# Designing a minibinder against amphibian phospholipase A2

Target, phospholipase A2: MNALMLLTTVIVCTSWVAHGGLLEFGIMIYRVTQRNPLISYVAYGCHCGHNGRGAPKDEVDWCCHAHDCCFGRMNELGCRPKTQPYTYTYIDGNLTCTDPENEKPDAACARQICECDKEAALCFKKNDGKYQRKYTFYINLFCRGPKPQC

Starting binder: QPKYTEAELRAALAEIAAKMAAVKAKIDSSDGDLAGEWEDVYDNLEDQYRAVRRMLKDPNLDPDDYYDQ

The two are predicted to dock like this:
């Protein structure tokens, strides 16, 4: 790989615009919370990283339940929330979804899925003081009680 | 009726043990703060393992009550 290709790759990689999907959701969470999402949120409680079972364990787990509900609404609209690319900026603590709202269906999906992810990331940040390590990598067997409706 | 069957509890032990082995490998391949984060995960998995072992004797025990030990 020559020096020009390396410089082009670096310039593209330093773009403040990120593309979506579950990988980009993880990067957004890291940017907002400063926690490693693959450790802290990938299997937290009963609703983070799972198809949701039982009652949420705490406020952080409730963030995940709300995110699951948001993705469920995206599925009902015919969107693909786990794979739909989206664009956003995160500058000086301000997270802004940037896809058009009122255009073609793909742009509407991207915008709304970004808003689902943004809401969850900010919910995690708001509740960071209530994060409980005992729920990290929590096994699904312990998830009991009634699952809340969306 | 117990909340959990013995088969479920034994499957959970196997699942937790497999996760502990994977996390141990992460600890061994990490340094500094990252290794510390993985060590905290390992400790949490040990607590879950102990909780399930106690539930094999009493399936109605609440695992969250024994988690803080």

Every structure and outcome described here is predicted by computation rather than measured.

## The helices and the target's hydrophobic patch

Problem: How do the binder replacements E8→H and N44→Q compare with the starting design, the first incumbent?

Solution: The candidate scores about level, so the incumbent stays. Position 8 still rests against target L141, while Q44 adds a hydrogen bond to the backbone of target K134. Binder Q48, however, loses its bonds to the backbone of target F137 and I139, which may cancel the gain.

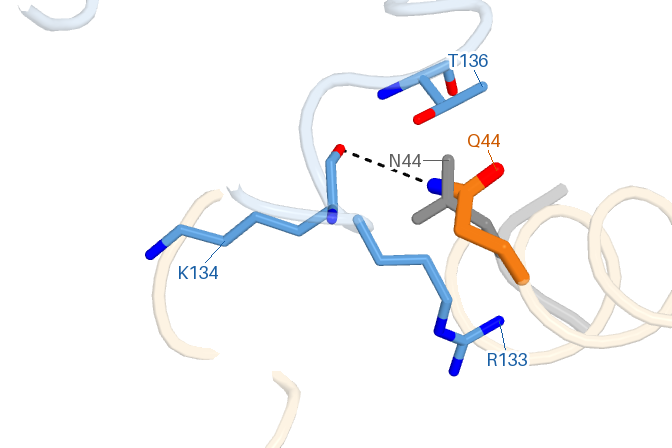
N44→Q near target R133, K134 and T136, with the old side chain gray, the new one orange and target residues blue. These views use one predicted model apiece and draw its polar contacts as dashes; the description keeps to bonds found in a majority of the models.

Problem: What happens with L9→F in the first helix and V52→M in the second?

Solution: They are predicted to impair binding and are dropped. M52 lies against target F142 as valine does, but F9 loses leucine's faint contact with target L141. Binder D40's salt bridge to target R133 and binder Q48's bond to the target F137 backbone also disappear, suggesting that the added bulk shifts the fit.

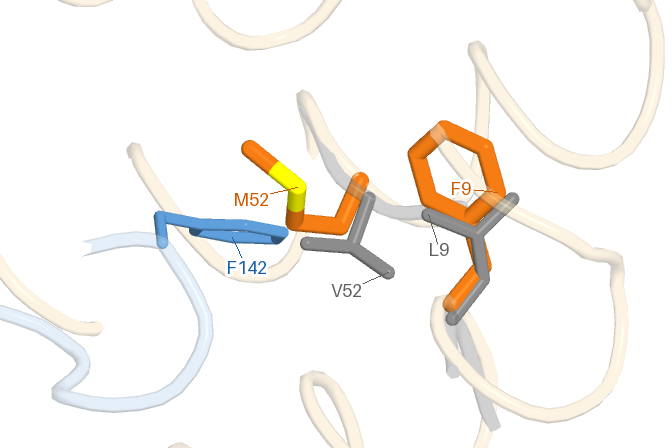
V52→M and L9→F with target F142, the old binder overlaid on the new pose.

Problem: How does the binder respond to K3→E and L34→I?

Solution: Predicted binding hardly changes, and neither is kept. E3 settles against target R144, which lysine only grazes, while I34 gives up light contacts with target N36 and I39. Placing an acid beside the arginine brings no net benefit in this pairing.

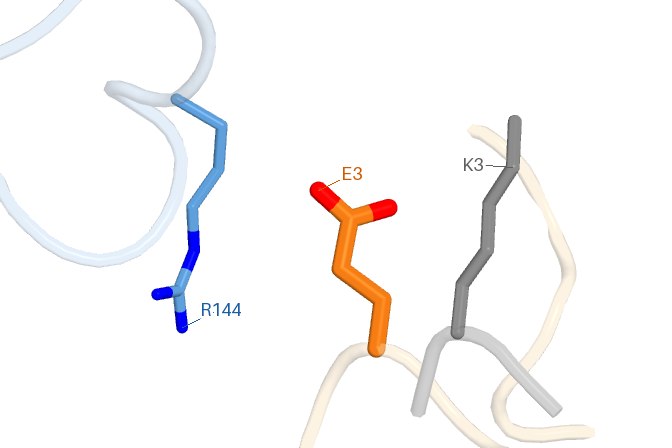
K3→E beside target R144.

Problem: Where does a candidate with A12→H and L45→F stand?

Solution: It scores below the incumbent and is set aside. Both rings firm up marginal contacts, H12 with target L141 and F45 with target F137. Yet binder Q48 parts from target Y138, and binder M55 from target F142, so local gains may come at the expense of neighboring packing.

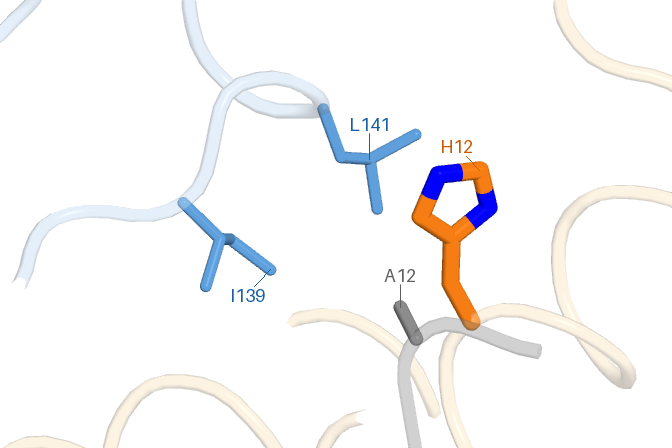
A12→H beside target I139 and L141.

Problem: What is the effect of I16→V with R53→Q?

Solution: The result is a near tie, leaving the incumbent in place. Valine, though a carbon smaller, still reaches target I139, and position 53 has no lasting target contact in either form.

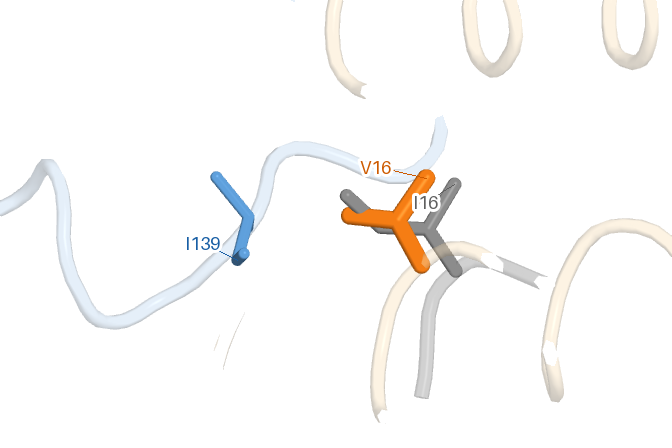
I16→V beside target I139.

## The C-terminal loop and the neighboring helix face

Problem: E37→Q and D64→N turn two binder acids into amides. How does this candidate fare?

Solution: It scores above the incumbent and takes its place. Q37 packs against target I39, which glutamate only brushes. N64 trades a salt bridge with target K57 for a hydrogen bond and loses the bond to target Y138. Elsewhere, binder D62 pairs with target R144, while binder M55 leaves target F142. Neither replacement can be credited alone.

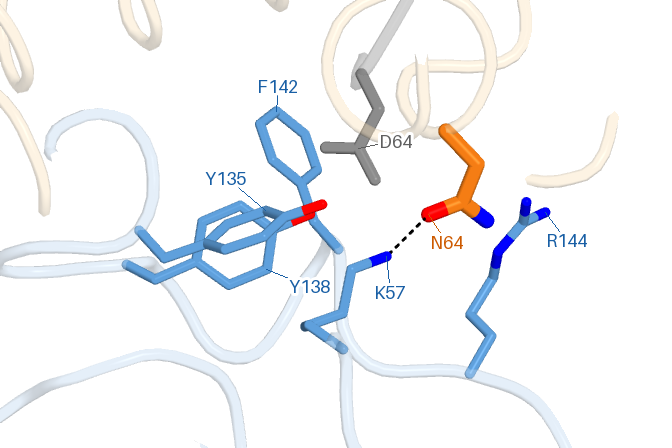
D64→N among target K57, Y135, Y138, F142 and R144.

Problem: With Q37 and N64 carried forward, what do A12→M and D68→Q do?

Solution: They are predicted to impair binding severely and are discarded. In the incumbent, A12 sits against target L141 and D68 forms a salt bridge with target K57. The candidate cannot be placed reliably, so crowding at 12 and lost charge at 68 are only possible explanations.

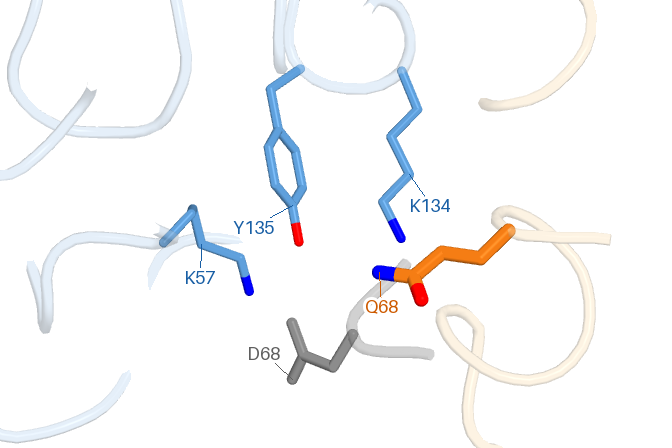
D68→Q near target K57, K134 and Y135, the candidate overlaid on the earlier pose.

Problem: How do K3→D and V41→F compare with the incumbent?

Solution: The pair scores far below it and is not retained. D3 removes a positive charge near target R144, which looks helpful, whereas F41 puts a large ring where valine already meets target F137. Overfilling that spot is plausible, but the modelled complex is too uncertain to show it.

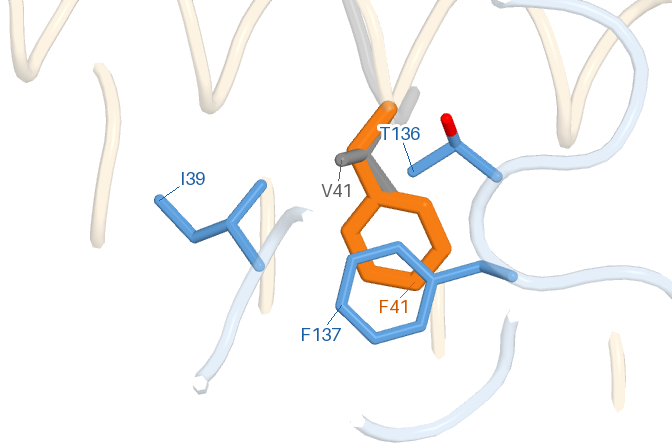
V41→F near target I39, T136 and F137.

Problem: What follows from E8→D and D68→P?

Solution: The candidate scores on a par with the incumbent, which remains. Position 8 skims target L141 either way. P68 gives up the salt bridge to target K57, and the links from binder D62 to target R144 and binder N64 to target K57 vanish too. The contacts do not explain why this costs so little.

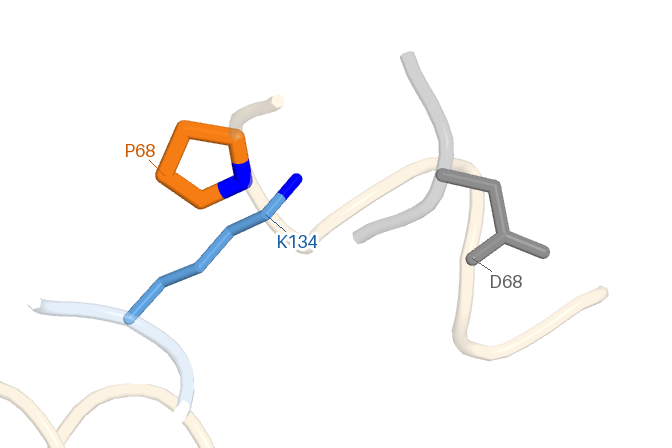
D68→P near target K134, the old binder overlaid on the new pose.

Problem: How does the design fare with V41→W and P63→V?

Solution: It scores far below the incumbent, and both are dropped. V41 normally contacts target F137, and P63 target F142, but this candidate has no dependable docking arrangement. A second aromatic at 41 with this result suggests limited room, although losing proline's rigidity could also matter.

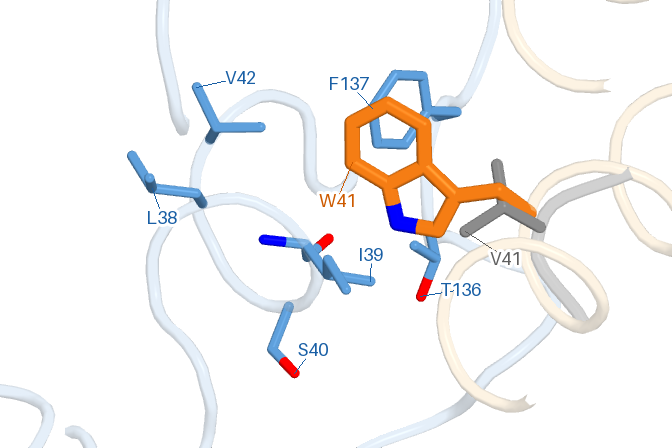
V41→W near target L38, I39 and F137, the candidate overlaid on the earlier pose.

Problem: What comes of Y67→F and D68→N in the binder's loop?

Solution: Predicted binding is much the same, so the incumbent holds. F67 keeps tyrosine's contact with target F142 but not those with target K134 and Y138. N68 exchanges the salt bridge to target K57 for a hydrogen bond to target K134. Neither the hydroxyl nor the charge appears essential.

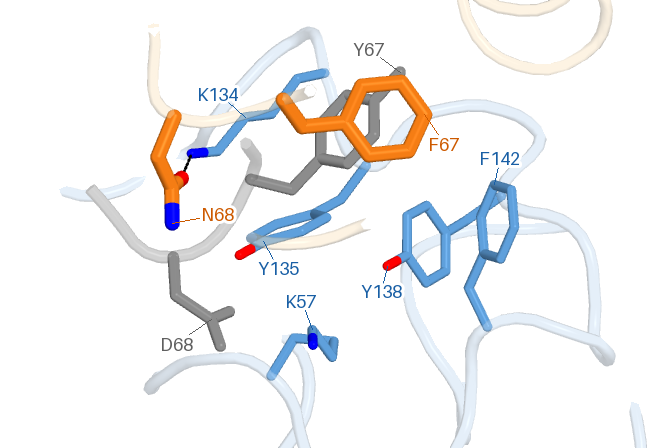
Y67→F and D68→N among target K57, K134, Y138 and F142.

Problem: In the same loop, what comes of N64→E and Y67→L?

Solution: They are predicted to improve binding, and both are carried forward. Where N64 only hydrogen-bonds to target K57, E64 forms salt bridges with target K57 and K134, hydrogen-bonds to target Y135 and Y138, and leans on Y135. Glutamate's reach and charge seem to suit this cluster. L67 retains only the contact with target F142, which binder M55 also regains. The smaller leucine may share the credit by making room.

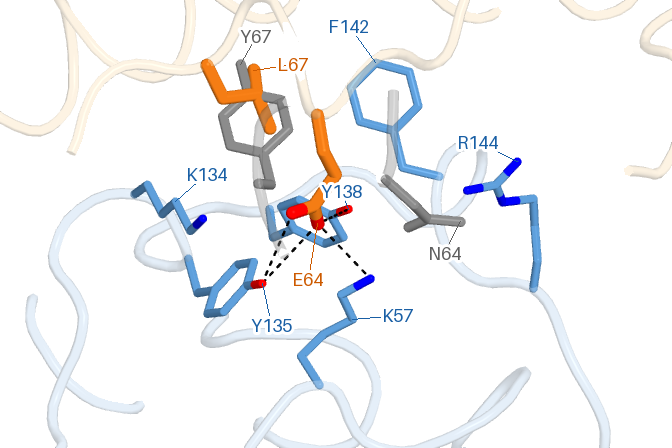
N64→E and Y67→L among target K57, K134, Y135, Y138 and F142.

Problem: Where do M55→P and E64→D leave the design?

Solution: It scores below the incumbent, which stays. P55 loses contact with target F142, and proline tends to disrupt helices. D64 keeps the charge but loses the whole lysine and tyrosine network, perhaps through shorter reach, perhaps because proline displaces the loop.

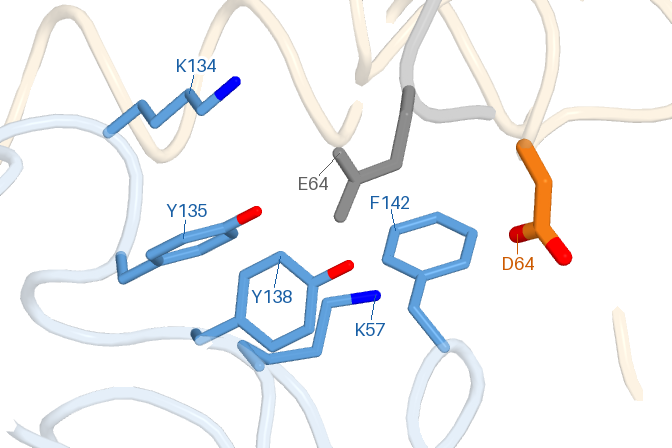
E64→D among target K57, K134, Y135 and Y138.

## Helix packing and polar contacts

Problem: What happens when W38→M accompanies D68→M?

Solution: The pair is predicted to impair binding and is left behind. Tryptophan spans target I39 and F137, whereas methionine reaches only I39. Position 68 merely grazes target K134 before and after, making the loss of the broad ring the likelier cause.

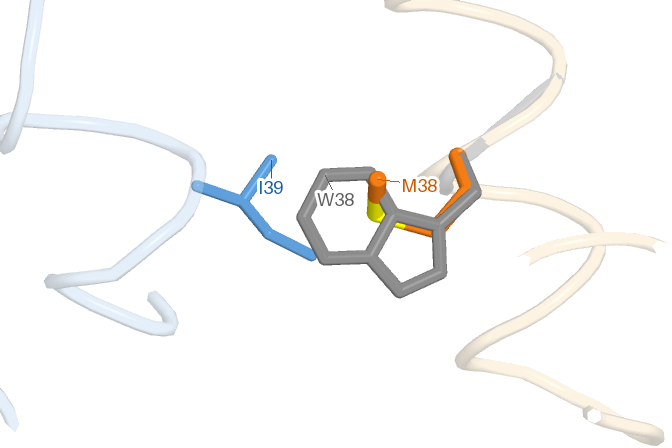
W38→M beside target I39, the old binder overlaid on the new pose.

Problem: A12→G and I16→A shrink two side chains in the first helix. What is the result?

Solution: The candidate scores above the incumbent and succeeds it. Position 12 loosens against target L141, as does position 16 against target I139. Binder E15, however, now nestles against target I139 and N140 and hydrogen-bonds to the N140 backbone. The smaller neighbors may let it approach.

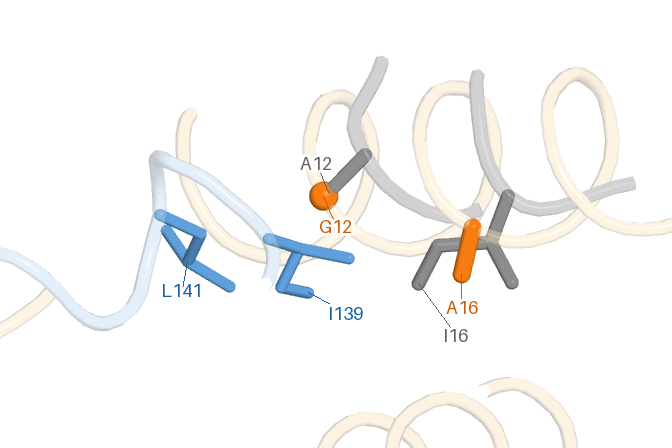
A12→G and I16→A beside target I139 and L141.

Problem: With G12 and A16 in place, how do Q48→M and E64→V fare?

Solution: They score far below the incumbent and are rejected. M48 preserves packing against target Y138, I139 and F142, but cannot reproduce glutamine's hydrogen bonds to the backbone of target F137 and I139. V64 forfeits all of glutamate's contacts. Either polar loss could contribute.

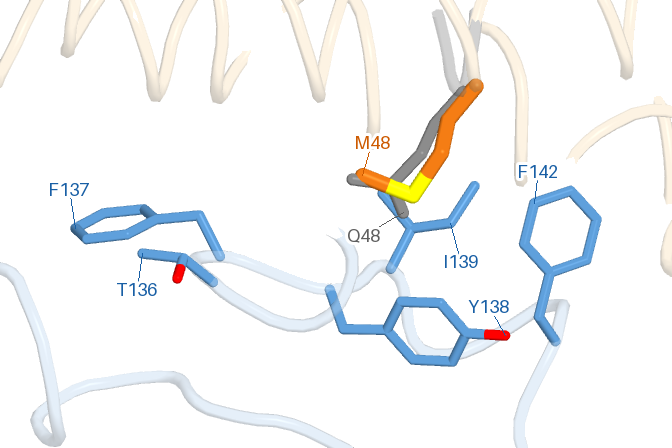
Q48→M among target F137, Y138, I139 and F142.

Problem: What do A17→E and D68→L do to predicted binding?

Solution: They leave it essentially unchanged and are not adopted. Neither residue at 17 engages the target consistently, and position 68 stays at the fringe near target K134, so little seems to be at stake.

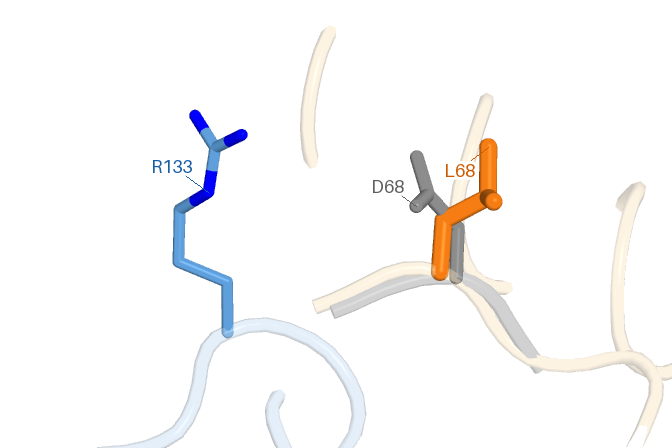
D68→L near target R133.

Problem: How does Q48→M fare when paired with A16→V?

Solution: This candidate scores far below the incumbent, which is retained. V16 restores packing against target I139, but M48 again lacks the backbone hydrogen bonds, and binder L45 separates from target F137. With binder E64 unchanged this time, suspicion falls on the missing amide, although valine may also undo the benefit of a small residue at 16.

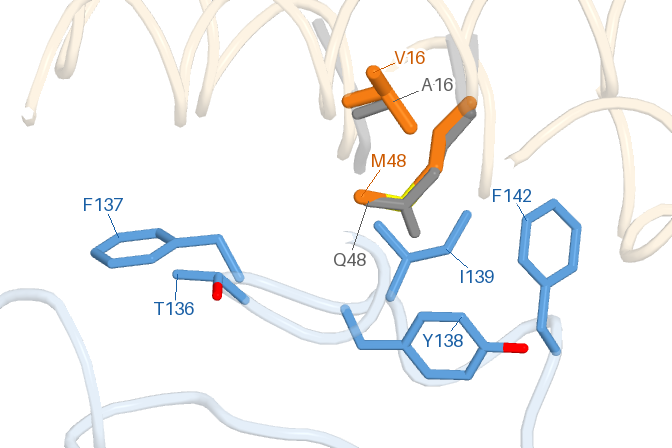
Q48→M and A16→V with target F137, Y138, I139 and F142.

Problem: What is the outcome of G12→A with E64→G?

Solution: They are predicted to impair binding greatly, and neither is kept. A12 regains packing against target L141, but G64 has no side chain to engage the target's lysines and tyrosines. Binder K3, E15 and M55 also lose interactions with target R144, N140 and F142, respectively. Losing glutamate probably matters most, though its effect is not isolated.

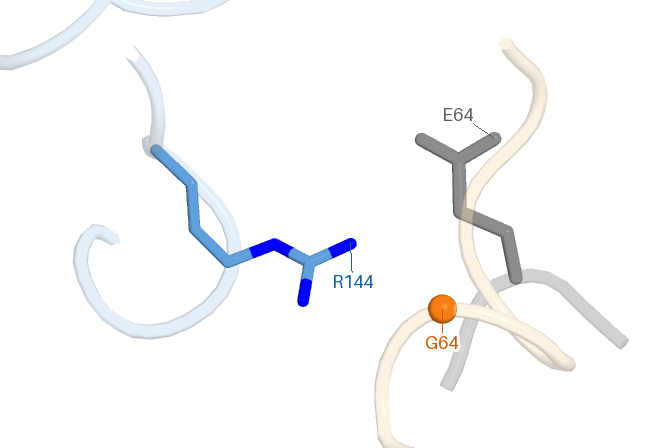
E64→G with target R144, the old binder overlaid on the new pose.

## The whole interface

The best design carries A12→G, I16→A, E37→Q, D64→E (by way of asparagine) and Y67→L. It scores far above the start, and its interface is predicted with confidence.

Final binder: QPKYTEAELRAGLAEAAAKMAAVKAKIDSSDGDLAGQWEDVYDNLEDQYRAVRRMLKDPNLDPEDYLDQ

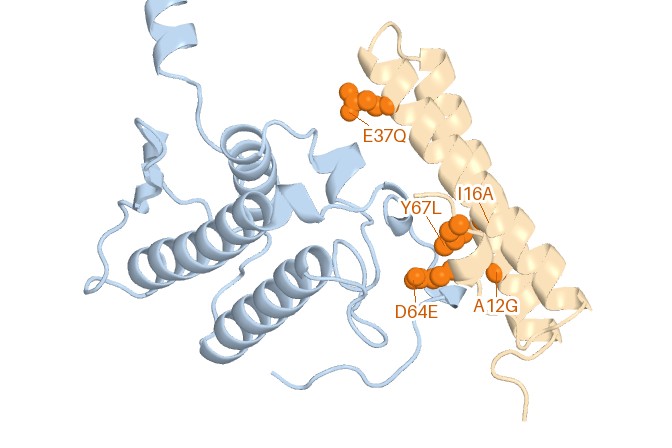
The final complex, with the target pale blue, the binder pale orange and side chains that differ from the start as orange spheres.

The predictions favor a binder that covers the target's hydrophobic patch with closely fitted side chains. Binder Q37 and the broad ring of W38 meet target I39. Binder W38, V23, V41 and L45 gather around target F137, while nonpolar V52, M55 and P63 of the binder cover target F142.

They also favor precise polar contacts: a glutamine at binder position 48 to bond with the backbone of target F137 and I139, and a glutamate at 64 to reach target K57, K134, Y135 and Y138. Small residues at 12 and 16 together appear to let binder E15 bond to the backbone of target N140 and L141. Binder positions 8, 17, 53 and 68 seem more forgiving.

Because the replacements come in pairs, each lesson about a single position is an inference. On that basis, the predictions argue against aromatics at binder position 41, bulk at 12, giving up the ring at 38, proline at 55, a nonpolar substitute at 48, and shortening or removing the acidic side chain of E64.